# Side-chain swaps on a minibinder for a pyrimidine dimer DNA glycosylase

The target is a pyrimidine dimer DNA glycosylase from a virus of the class Caudoviricetes; the sequence shown may be one domain of it. Enzymes of this kind start the repair of UV-damaged DNA. Everything said here about structure and binding is computed, not measured.

Target sequence: MTRINVVPASDLSQKELGGEWKELPRTFTLIKARVAKGQLPCDIKAPSEYVLGKGHVMFFFTRVKYLVDRYTELCNEMLNRGYKPNLEMFNDIIDDVESCIPLAWWGDYTPTASAIEMNVQRMIDNGTR

Starting design, a 63-residue minibinder: DDLIDEILQILDFYFRNLRRHLIFSRRSGIPPSESDEDTKEVFRELMPNAIKNIFKIIERHLQ

Predicted complex (target, then binder):
């Protein structure tokens, strides 16, 4: 259900774009819950690389910079397509993330060729069927 | 609901994005000279998108 893509937002179908846009804030909520419990980035036991199955979302728990940049990219793509994303809601979510999640969690991520291939193949499998 | 409000919301989105890049760069300890160049590059990327989306809003209102 919750799927974080690593291909450009411009490559997403309307269904894929809308789905990721709707679900990405859930990841922020999960991270904030861990922070509120006093967990640190080193307490997160996640895969060492992008995966599609178990650990998919948890891989990004320490990569908040990627998540914020991704959420912004999704919003920008919706604007480019002529949609009307709720910009006030977007600003509220990002402001909350910035105030609640310490800098130590704000890792970045550059998708590897393997991660991009994995993501593209999953979309081909879903979109060609 | 009117043209001006939509344009202001778009501008606010892109300026907030630029502000976030600047603040993150400064908090991450990047030297000011490097941070300023990164900010300029982000600005160069964001402004064409801002202009493009403003034109789309205007086009919708003219139809």
């Amino acid at each position: 259900m919750t799927r974080i893509n690593v291909v450009p937002a411009s490559d997403l179908s309307q269904k894929e774009l809308g789905g990721e846009w709707k679900e990405l804030p859930r990841t922020f909520t999960l991270i904030k819950a861990r922070v509120a419990k006093g967990q640190l980035p080193c307490d997160i036991k996640a895969p060492s690389e992008y995966v599609l199955g178990k650990g998919h979302v948890m891989f990004f728990f320490t990569r908040v910079k990627y998540l914020v940049d991704r959420y912004t990219e999704l919003c920008n793509e919706m604007l480019n397509r002529g949609y009307k994303p709720n910009l006030e809601m977007f600003n509220d979510i990002i402001d909350d993330v910035e105030s609640c999640i310490p800098l130590a969690w704000w890792g970045d991520y550059t998708p590897t060729a393997s991660a991009i291939e994995m993501n593209v193949q999953r979309m081909i499998d879903n979109g060609t069927r | 609901d009117d043209l001006i409000d939509e344009i202001l919301q778009i501008l606010d989105f892109y300026f907030r994005n630029l502000r976030r890049h600047l603040i993150f760069s400064r908090r991450s300890g990047i030297p000011p000279s490097e941070s300023d160049e990164d900010t300029k590059e982000v600005f160069r990327e964001l402004m064409p998108n801002a202009i493009k989306n403003i034109f789309k809003i205007i086009e919708r209102h003219l139809q």

The starting design lays two helices against the target. In helix 1, F13 sits in a mostly greasy pocket formed by the target's T72, C75, N76, L79, L87 and F90, and I10 rests on L79. Further along, F24 covers K65, L103 and W106. Polar residues surround these: Y14 hydrogen-bonds to N76, D12 to N91 and R20 to T72, while R16 pairs with D95 and E6 with K84. N17 also touches T72, and R20 lies over F90, I94 and E98. Helix 2 adds N53, which touches L79 and hydrogen-bonds to N80, and K56, whose side chain hydrogen-bonds to N80's backbone. R60 sits near K84, which has the same charge.

Each trial applies one or two swaps to the reference, meaning the best design so far. A swap is carried forward only if the new design ranks higher.

## Trial 1: R27Y

Q: What happens when R27, in helix 1 of the binder, becomes tyrosine?

A: R27Y ranks level with the reference, which stays as it is. R27 only grazes the target's L103, whereas Y27 rests on it more fully. An aromatic ring suits a leucine, but one extra contact here seems to add little.

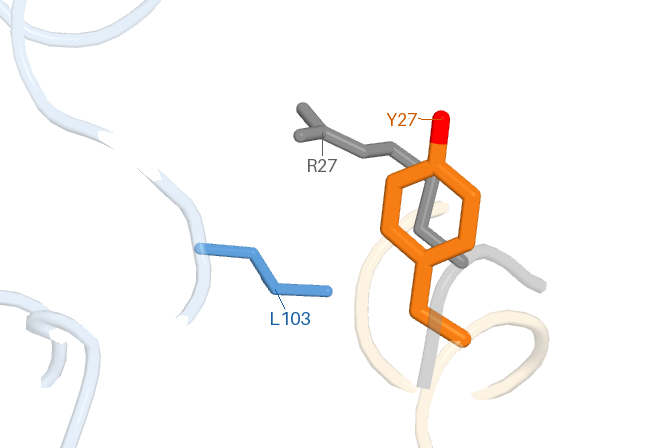
Close-up of R27Y, with the old side chain in gray, the new one in orange and the target's L103 in blue. Here and below, any dashes link polar atoms that lie close in one sampled model; the description keeps to bonds found in a majority of the models.

## Trial 2: R20W/K56S

Q: What if R20 in helix 1 becomes tryptophan while K56 in helix 2 becomes serine?

A: The pair is predicted to weaken binding severely, so the reference stays. R20 had hydrogen-bonded to T72 and covered F90, I94 and E98; K56 had reached N80's backbone. The model gives no trustworthy placement for the new side chains. Tryptophan lacks arginine's charge, which may matter beside the acidic E98, but this trial cannot separate the two swaps.

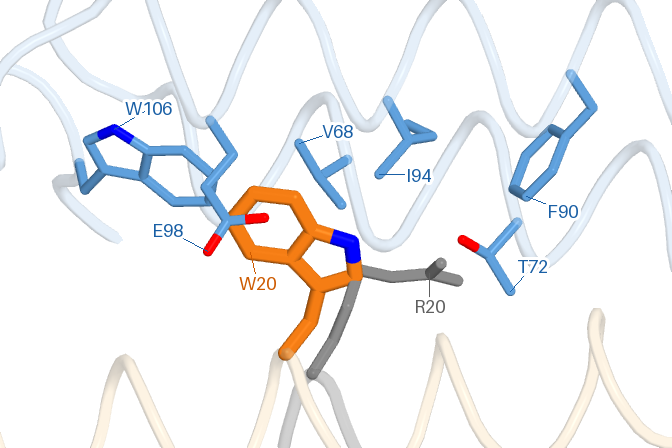
Close-up of R20W with the target's V68, T72, F90, I94, E98 and W106.

## Trial 3: N53Y

Q: How does the design respond when N53, in helix 2, becomes tyrosine?

A: N53Y is strongly disfavored by the calculation, and the reference is unchanged. N53 is a small polar residue that touches L79 and hydrogen-bonds to N80. With tyrosine, the predicted complex is too uncertain to read. The likely problem is size: a bulky ring may not fit where asparagine did.

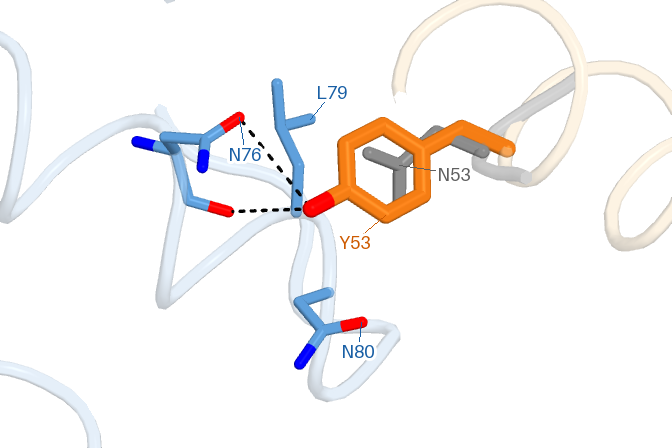
Close-up of N53Y with the target's L79, N76 and N80.

## Trial 4: F24Q/R60Y

Q: What do glutamine at position 24, in helix 1, and tyrosine at position 60, in helix 2, do together?

A: Together they are expected to hurt binding, and neither is kept. F24 had covered K65, L103 and W106; Q24 holds only K65. R60 had sat near the like-charged K84, and Y60 finds no lasting contact. Losing an aromatic side chain beside L103 and W106 is a plausible cause, though R60Y could contribute.

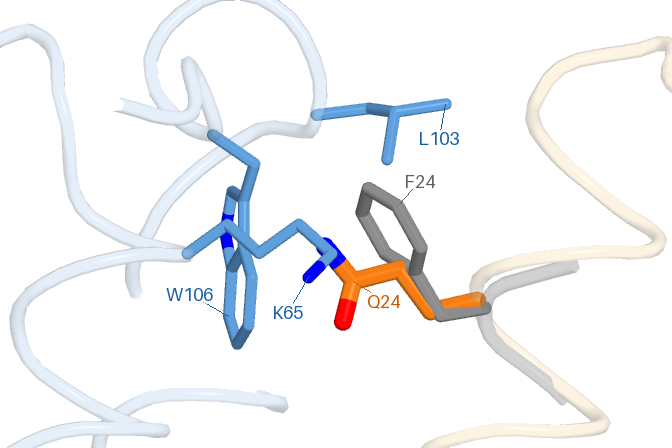
Close-up of F24Q with the target's K65, L103 and W106.

## Trial 5: K56S

Q: What does the serine swap at K56, in helix 2, do on its own?

A: K56S makes next to no difference to the predicted affinity, and the reference stays. The lysine's hydrogen bond to N80's backbone disappears, and serine, being much shorter, makes no lasting contact in its place. That bond therefore seems to carry little weight here, which points to R20W as the more harmful half of trial 2.

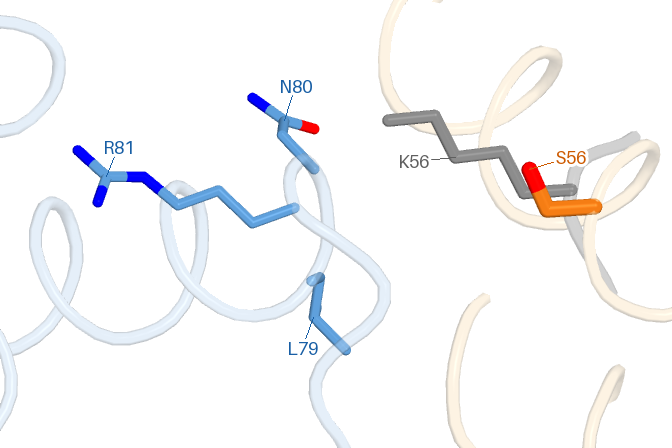
Close-up of K56S with the target's L79, N80 and R81.

## Trial 6: I10V

Q: What if I10, in helix 1, is trimmed to valine?

A: I10V is predicted to strengthen binding, and it becomes part of the reference. The direct contact actually thins: I10 rested firmly on L79, while V10 only brushes L79 and L87. Elsewhere, the binder's N49 in helix 2 gains a hydrogen bond to N76. The smaller side chain may let the helices settle slightly differently, but the contacts don't prove it.

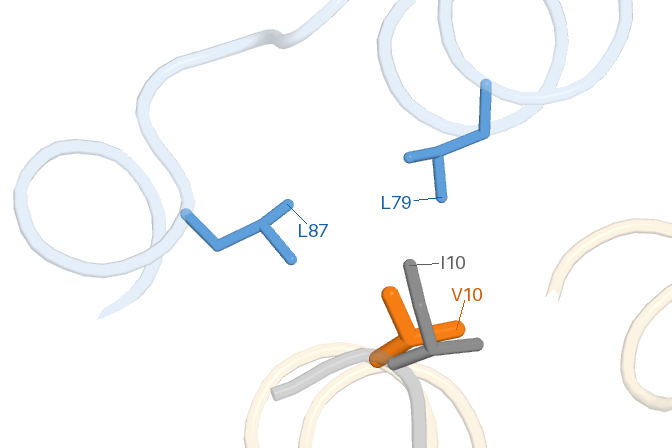
Close-up of I10V with the target's L79 and L87.

## Trial 7: N17Q/R20E

Q: What happens when two helix 1 residues change at once, N17 to glutamine and R20 to glutamate?

A: This pair ranks far lower than the reference, which stays. N17 had touched T72; R20 had hydrogen-bonded to T72 and lain over I94 and E98. No reliable placement emerges for either new side chain. R20E reverses a charge next to the acidic E98, so repulsion is a reasonable suspicion, but N17Q is not tested alone.

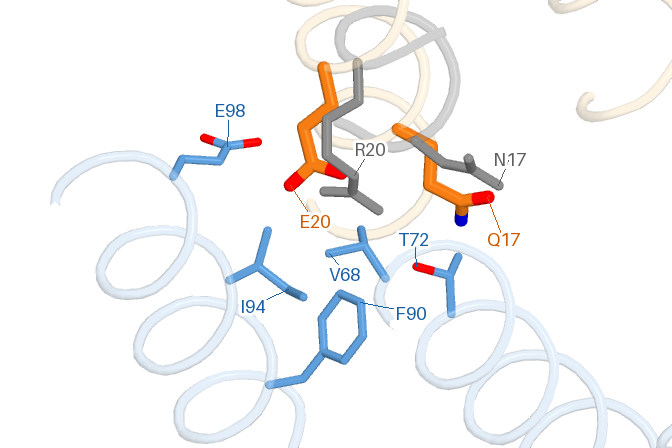
Close-up of R20E and N17Q with the target's V68, T72, F90, I94 and E98.

## Trial 8: I51A/K52R

Q: What do alanine at position 51 and arginine at position 52, both in helix 2, do?

A: The double swap is expected to enhance affinity, and both changes join the reference. Neither position holds a lasting contact with the target, before or after. The interface contacts therefore don't explain the gain, and the credit cannot be divided between the two.

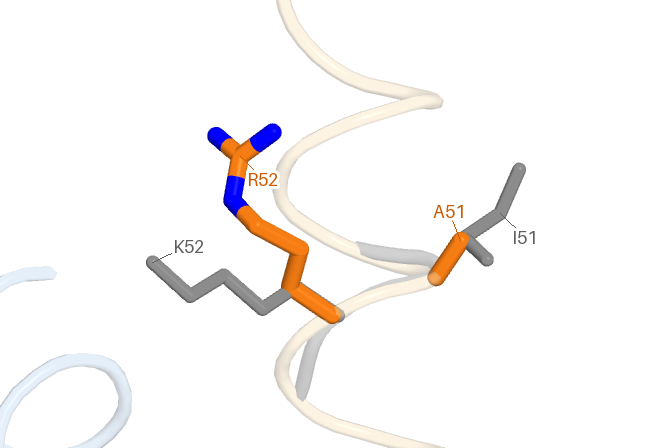
Close-up of I51A and K52R, with no target residue near enough to be drawn.

## Trial 9: F24W/N49Q

Q: How does the reference respond to tryptophan at F24, in helix 1, and glutamine at N49, in helix 2?

A: The calculation favors this pair, and both swaps are carried forward. W24 covers the same K65, L103 and W106 as F24 did, and Q49 keeps N49's hydrogen bonds to N76 and N80. R20 loses its contact with E98. Tryptophan's larger aromatic surface may help against L103 and W106, but the trial does not isolate it from N49Q.

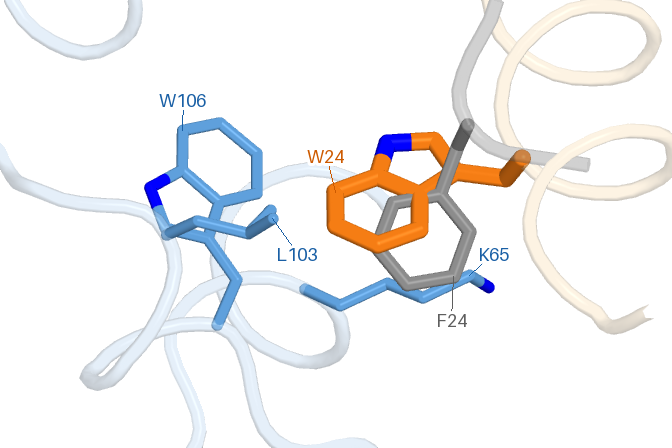
Close-up of F24W with the target's K65, L103 and W106.

## Trial 10: I23K/R27I

Q: What if two more helix 1 positions change, I23 to lysine and R27 to isoleucine?

A: The pair is predicted to weaken binding, so the reference stays. K23 makes no lasting contact with the target, and neither did I23. I27 rests on L103 more fully than R27 did. The contacts alone would not suggest a loss, and the trial does not show which swap is responsible.

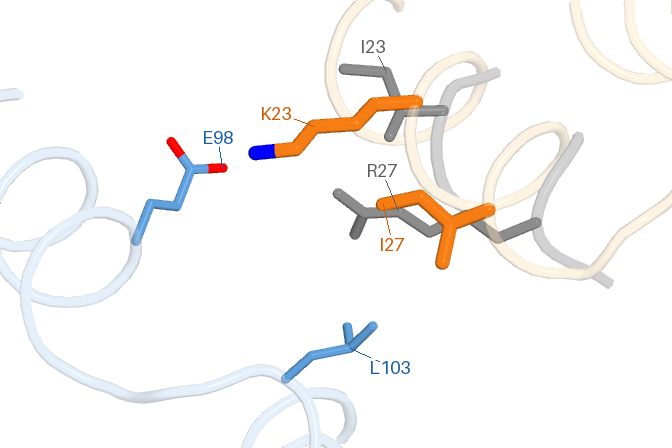
Close-up of R27I and I23K with the target's E98 and L103.

## Trial 11: E6L/F13Y

Q: What do leucine at E6 and tyrosine at F13, both in helix 1, do together?

A: Affinity is expected to drop sharply, and neither swap is kept. E6 by now only brushes K84, and L6 loses even that. Y13 still touches C75, L79, L87 and F90, and hydrogen-bonds to N76 and to T72's backbone. Nearby, however, Y14 loses its contacts with N76, and N17 lets go of T72. The added hydroxyl may fit poorly in a mostly greasy pocket, though E6L may also play a part.

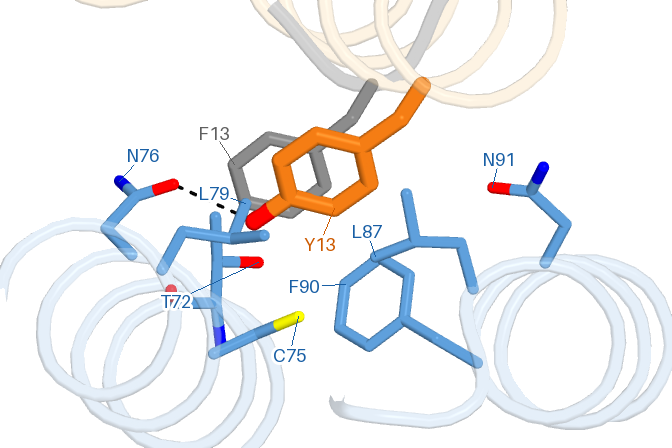
Close-up of F13Y with the target's T72, C75, N76, L79, L87, F90 and N91.

## Trial 12: I4F

Q: Does phenylalanine at I4, near the start of helix 1, change the ranking?

A: I4F leaves the ranking essentially where it was, so the reference stands. Neither I4 nor F4 holds a lasting contact with the target. With one greasy side chain replacing another away from the interface, little change is unsurprising.

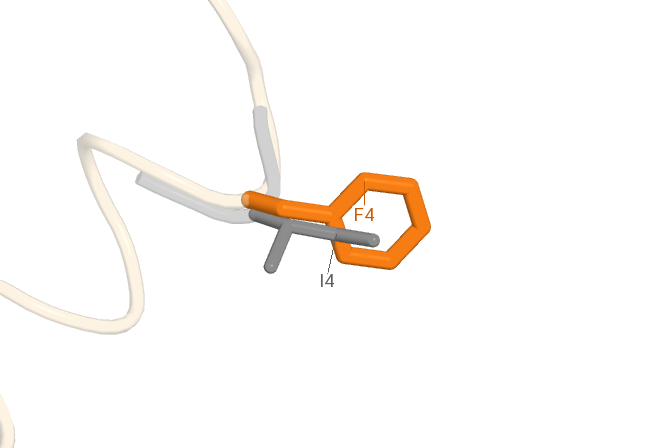
Close-up of I4F, with no target residue near enough to be drawn.

## Trial 13: F13A/K56R

Q: What happens when F13 in helix 1 becomes alanine and K56 in helix 2 becomes arginine?

A: The calculation heavily disfavors the pair, and the reference stays. F13 had filled the pocket of T72, C75, N76, L79, L87 and F90, and K56 had bonded to N80's backbone. Neither replacement gets a dependable placement. Alanine is far too small to fill F13's space, which makes it the leading suspect, but K56R has no trial of its own.

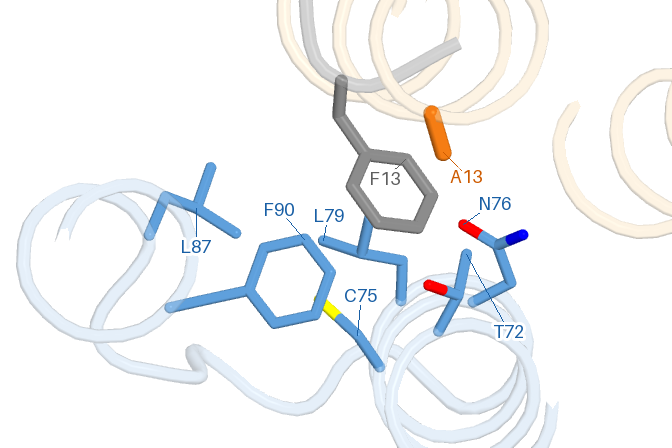
Close-up of F13A with the target's T72, C75, N76, L79, L87 and F90.

## Trial 14: Q9L/Y14H

Q: What if Q9 becomes leucine and Y14 becomes histidine, both in helix 1?

A: Binding is predicted to weaken greatly, and the reference is unchanged. Y14 had hydrogen-bonded to N76 and rested on N76 and L79, while H14 merely brushes N76. L9 touches L87 and E88 only lightly. Both Q49 and K56 lose their bonds to N80, although E6 and K56 gain contacts with K84 and G82. Histidine's smaller ring may not replace tyrosine's, but Q9L is not yet ruled out.

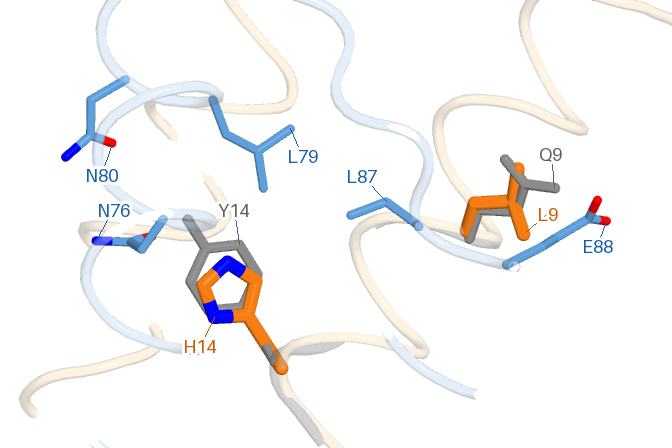
Close-up of Y14H and Q9L with the target's N76, L79, N80, L87 and E88.

## Trial 15: R16M/K56S

Q: How does the design fare with methionine at R16, in helix 1, and serine at K56, in helix 2?

A: It ranks far below the reference, which stays. R16 had touched N91 and formed a salt bridge with D95; M16 only grazes both. S56 again loses the bond to N80's backbone. Methionine has no charge to pair with D95, and K56S did little alone in an earlier reference, so R16M looks the likelier cause.

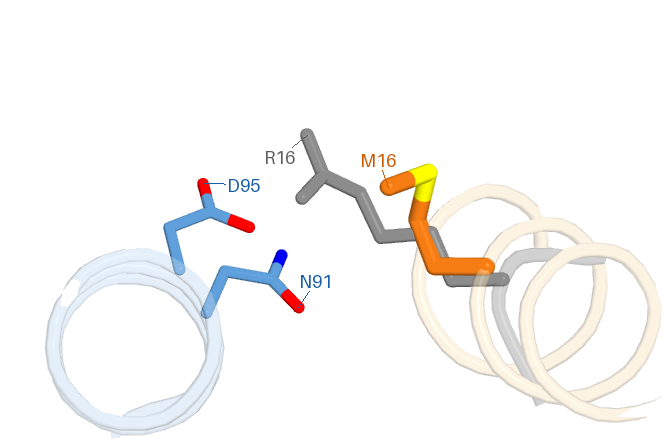
Close-up of R16M with the target's N91 and D95.

## Trial 16: Q9L/Q49N

Q: What do leucine at Q9, in helix 1, and a return to asparagine at Q49, in helix 2, do?

A: The pair ranks about even with the reference, so neither swap is adopted. L9 rests on L87 and E88 where Q9 only brushed L87, and N49 keeps Q49's hydrogen bonds to N76 and N80. Both amides can serve here. Since Q9L appears harmless in this pairing, Y14H becomes the main suspect in trial 14.

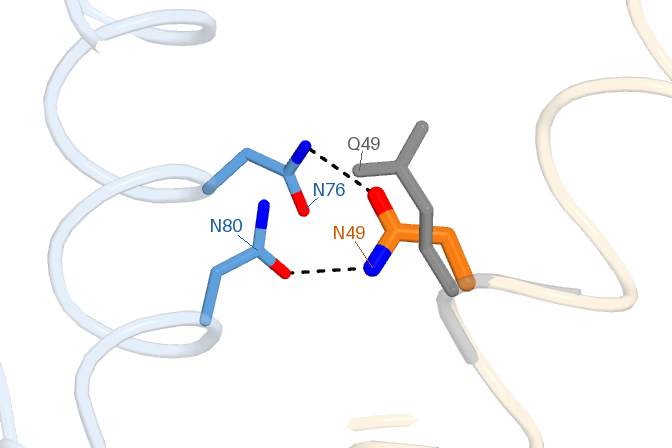
Close-up of Q49N with the target's N76 and N80.

## Trial 17: F13L/Y14F

Q: What if the neighbors F13 and Y14, in helix 1, become leucine and phenylalanine?

A: This pair is expected to hurt badly, and the reference stays. L13 keeps only F90 from F13's pocket, and F14 holds nothing where Y14 had gripped N76 and L79. D12, W24 and Q49 each lose a contact too, despite small gains at E6, Q9 and R20. Leucine lacks the aromatic ring and F14 lacks the hydroxyl; either could be to blame.

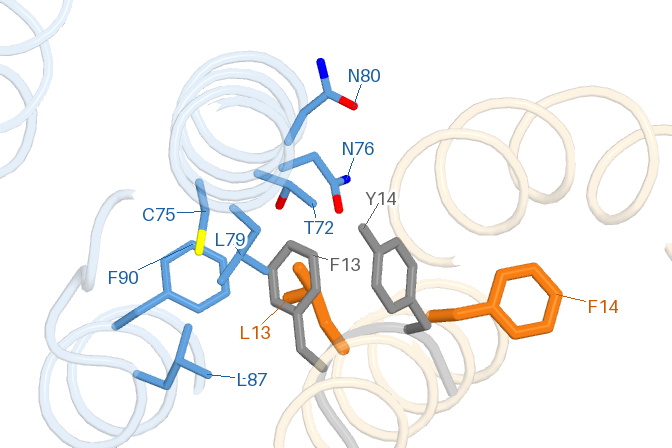
Close-up of F13L and Y14F with the target's T72, C75, N76, L79, N80, L87 and F90.

## Trial 18: E6R/Q49A

Q: What happens with arginine at E6, in helix 1, and alanine at Q49, in helix 2?

A: The design falls far behind the reference, which is kept. R6 lightly touches L79, Y83, K84, P85 and L87, putting a positive charge near K84. A49 only brushes N76 and N80, having no amide to hydrogen-bond with them. Both changes look unfavorable, and the trial cannot weigh one against the other.

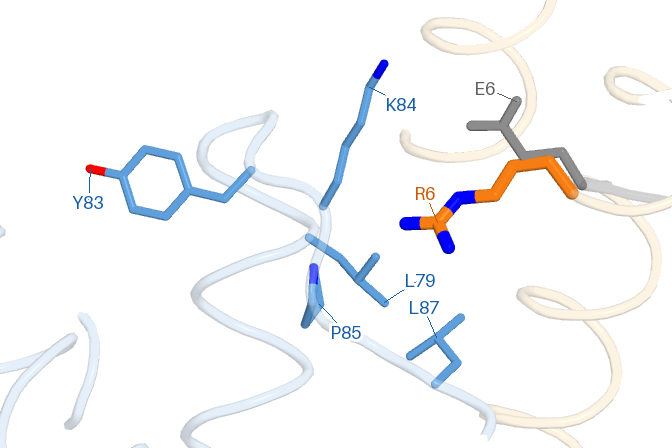
Close-up of E6R with the target's L79, Y83, K84, P85 and L87.

## Trial 19: N53R/R60M

Q: What do arginine at N53 and methionine at R60, both in helix 2, do?

A: The pair is predicted to weaken binding drastically, and the reference stays. N53 had touched L79 and bonded to N80, while R60 had only brushed G82 and K84. The new complex has no placement worth trusting. As with N53Y, a much larger side chain replaces asparagine, so N53R is the likelier problem, though R60M is untested alone.

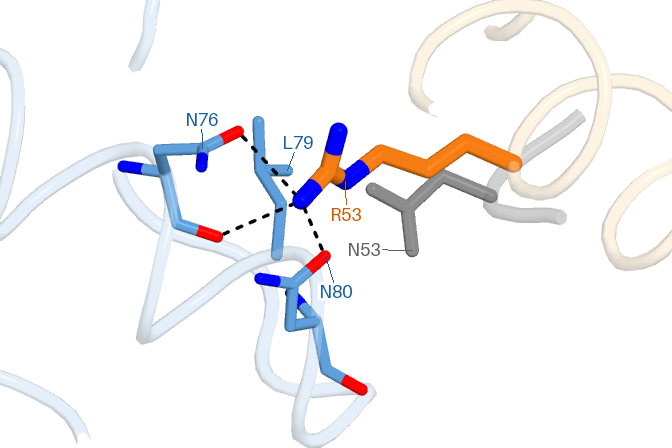
Close-up of N53R with the target's N76, L79 and N80.

## The design that remains

The last reference carries I10V, F24W, N49Q, I51A and K52R, and is predicted to bind far better than the start.

Final design: DDLIDEILQVLDFYFRNLRRHLIWSRRSGIPPSESDEDTKEVFRELMPQAARNIFKIIERHLQ

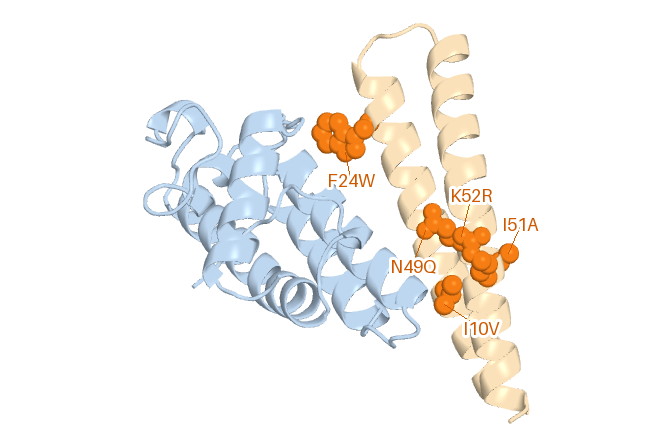
The whole final complex, with the target in pale blue, the binder in pale orange and the side chains that differ from the start as orange spheres.

## What this target wants from a binder

The predictions favor a large aromatic anchor at position 13, set among T72, C75, N76, L79, L87 and F90. Phenylalanine serves best of those tried; tyrosine, leucine and alanine all sit in designs that rank far lower, though always beside a second swap. Next to it, tyrosine is favored at 14, where it meets N76 and L79. At 24, an aromatic side chain suits K65, L103 and W106, and tryptophan is part of a favored pair.

Around that core, the predictions favor arginine at 16, facing D95, and at 20, by T72 and I94. Losing or reversing the charge there goes with large predicted losses, again in paired swaps. In helix 2, asparagine at 53 has the clearest support, because N53Y fails alone. An amide at 49, either asparagine or glutamine, can reach N76 and N80.

Other positions are more forgiving. K56 can become serine with little predicted change, as can R27 become tyrosine and I4 phenylalanine. Valine at 10 is favored even though it touches less, a reminder that more contact does not always mean a better ranking.

What to avoid, on these predictions: shrinking the anchor at 13, bulky side chains at 53, acidic ones at 20 and, more tentatively, extra positive charge near K84.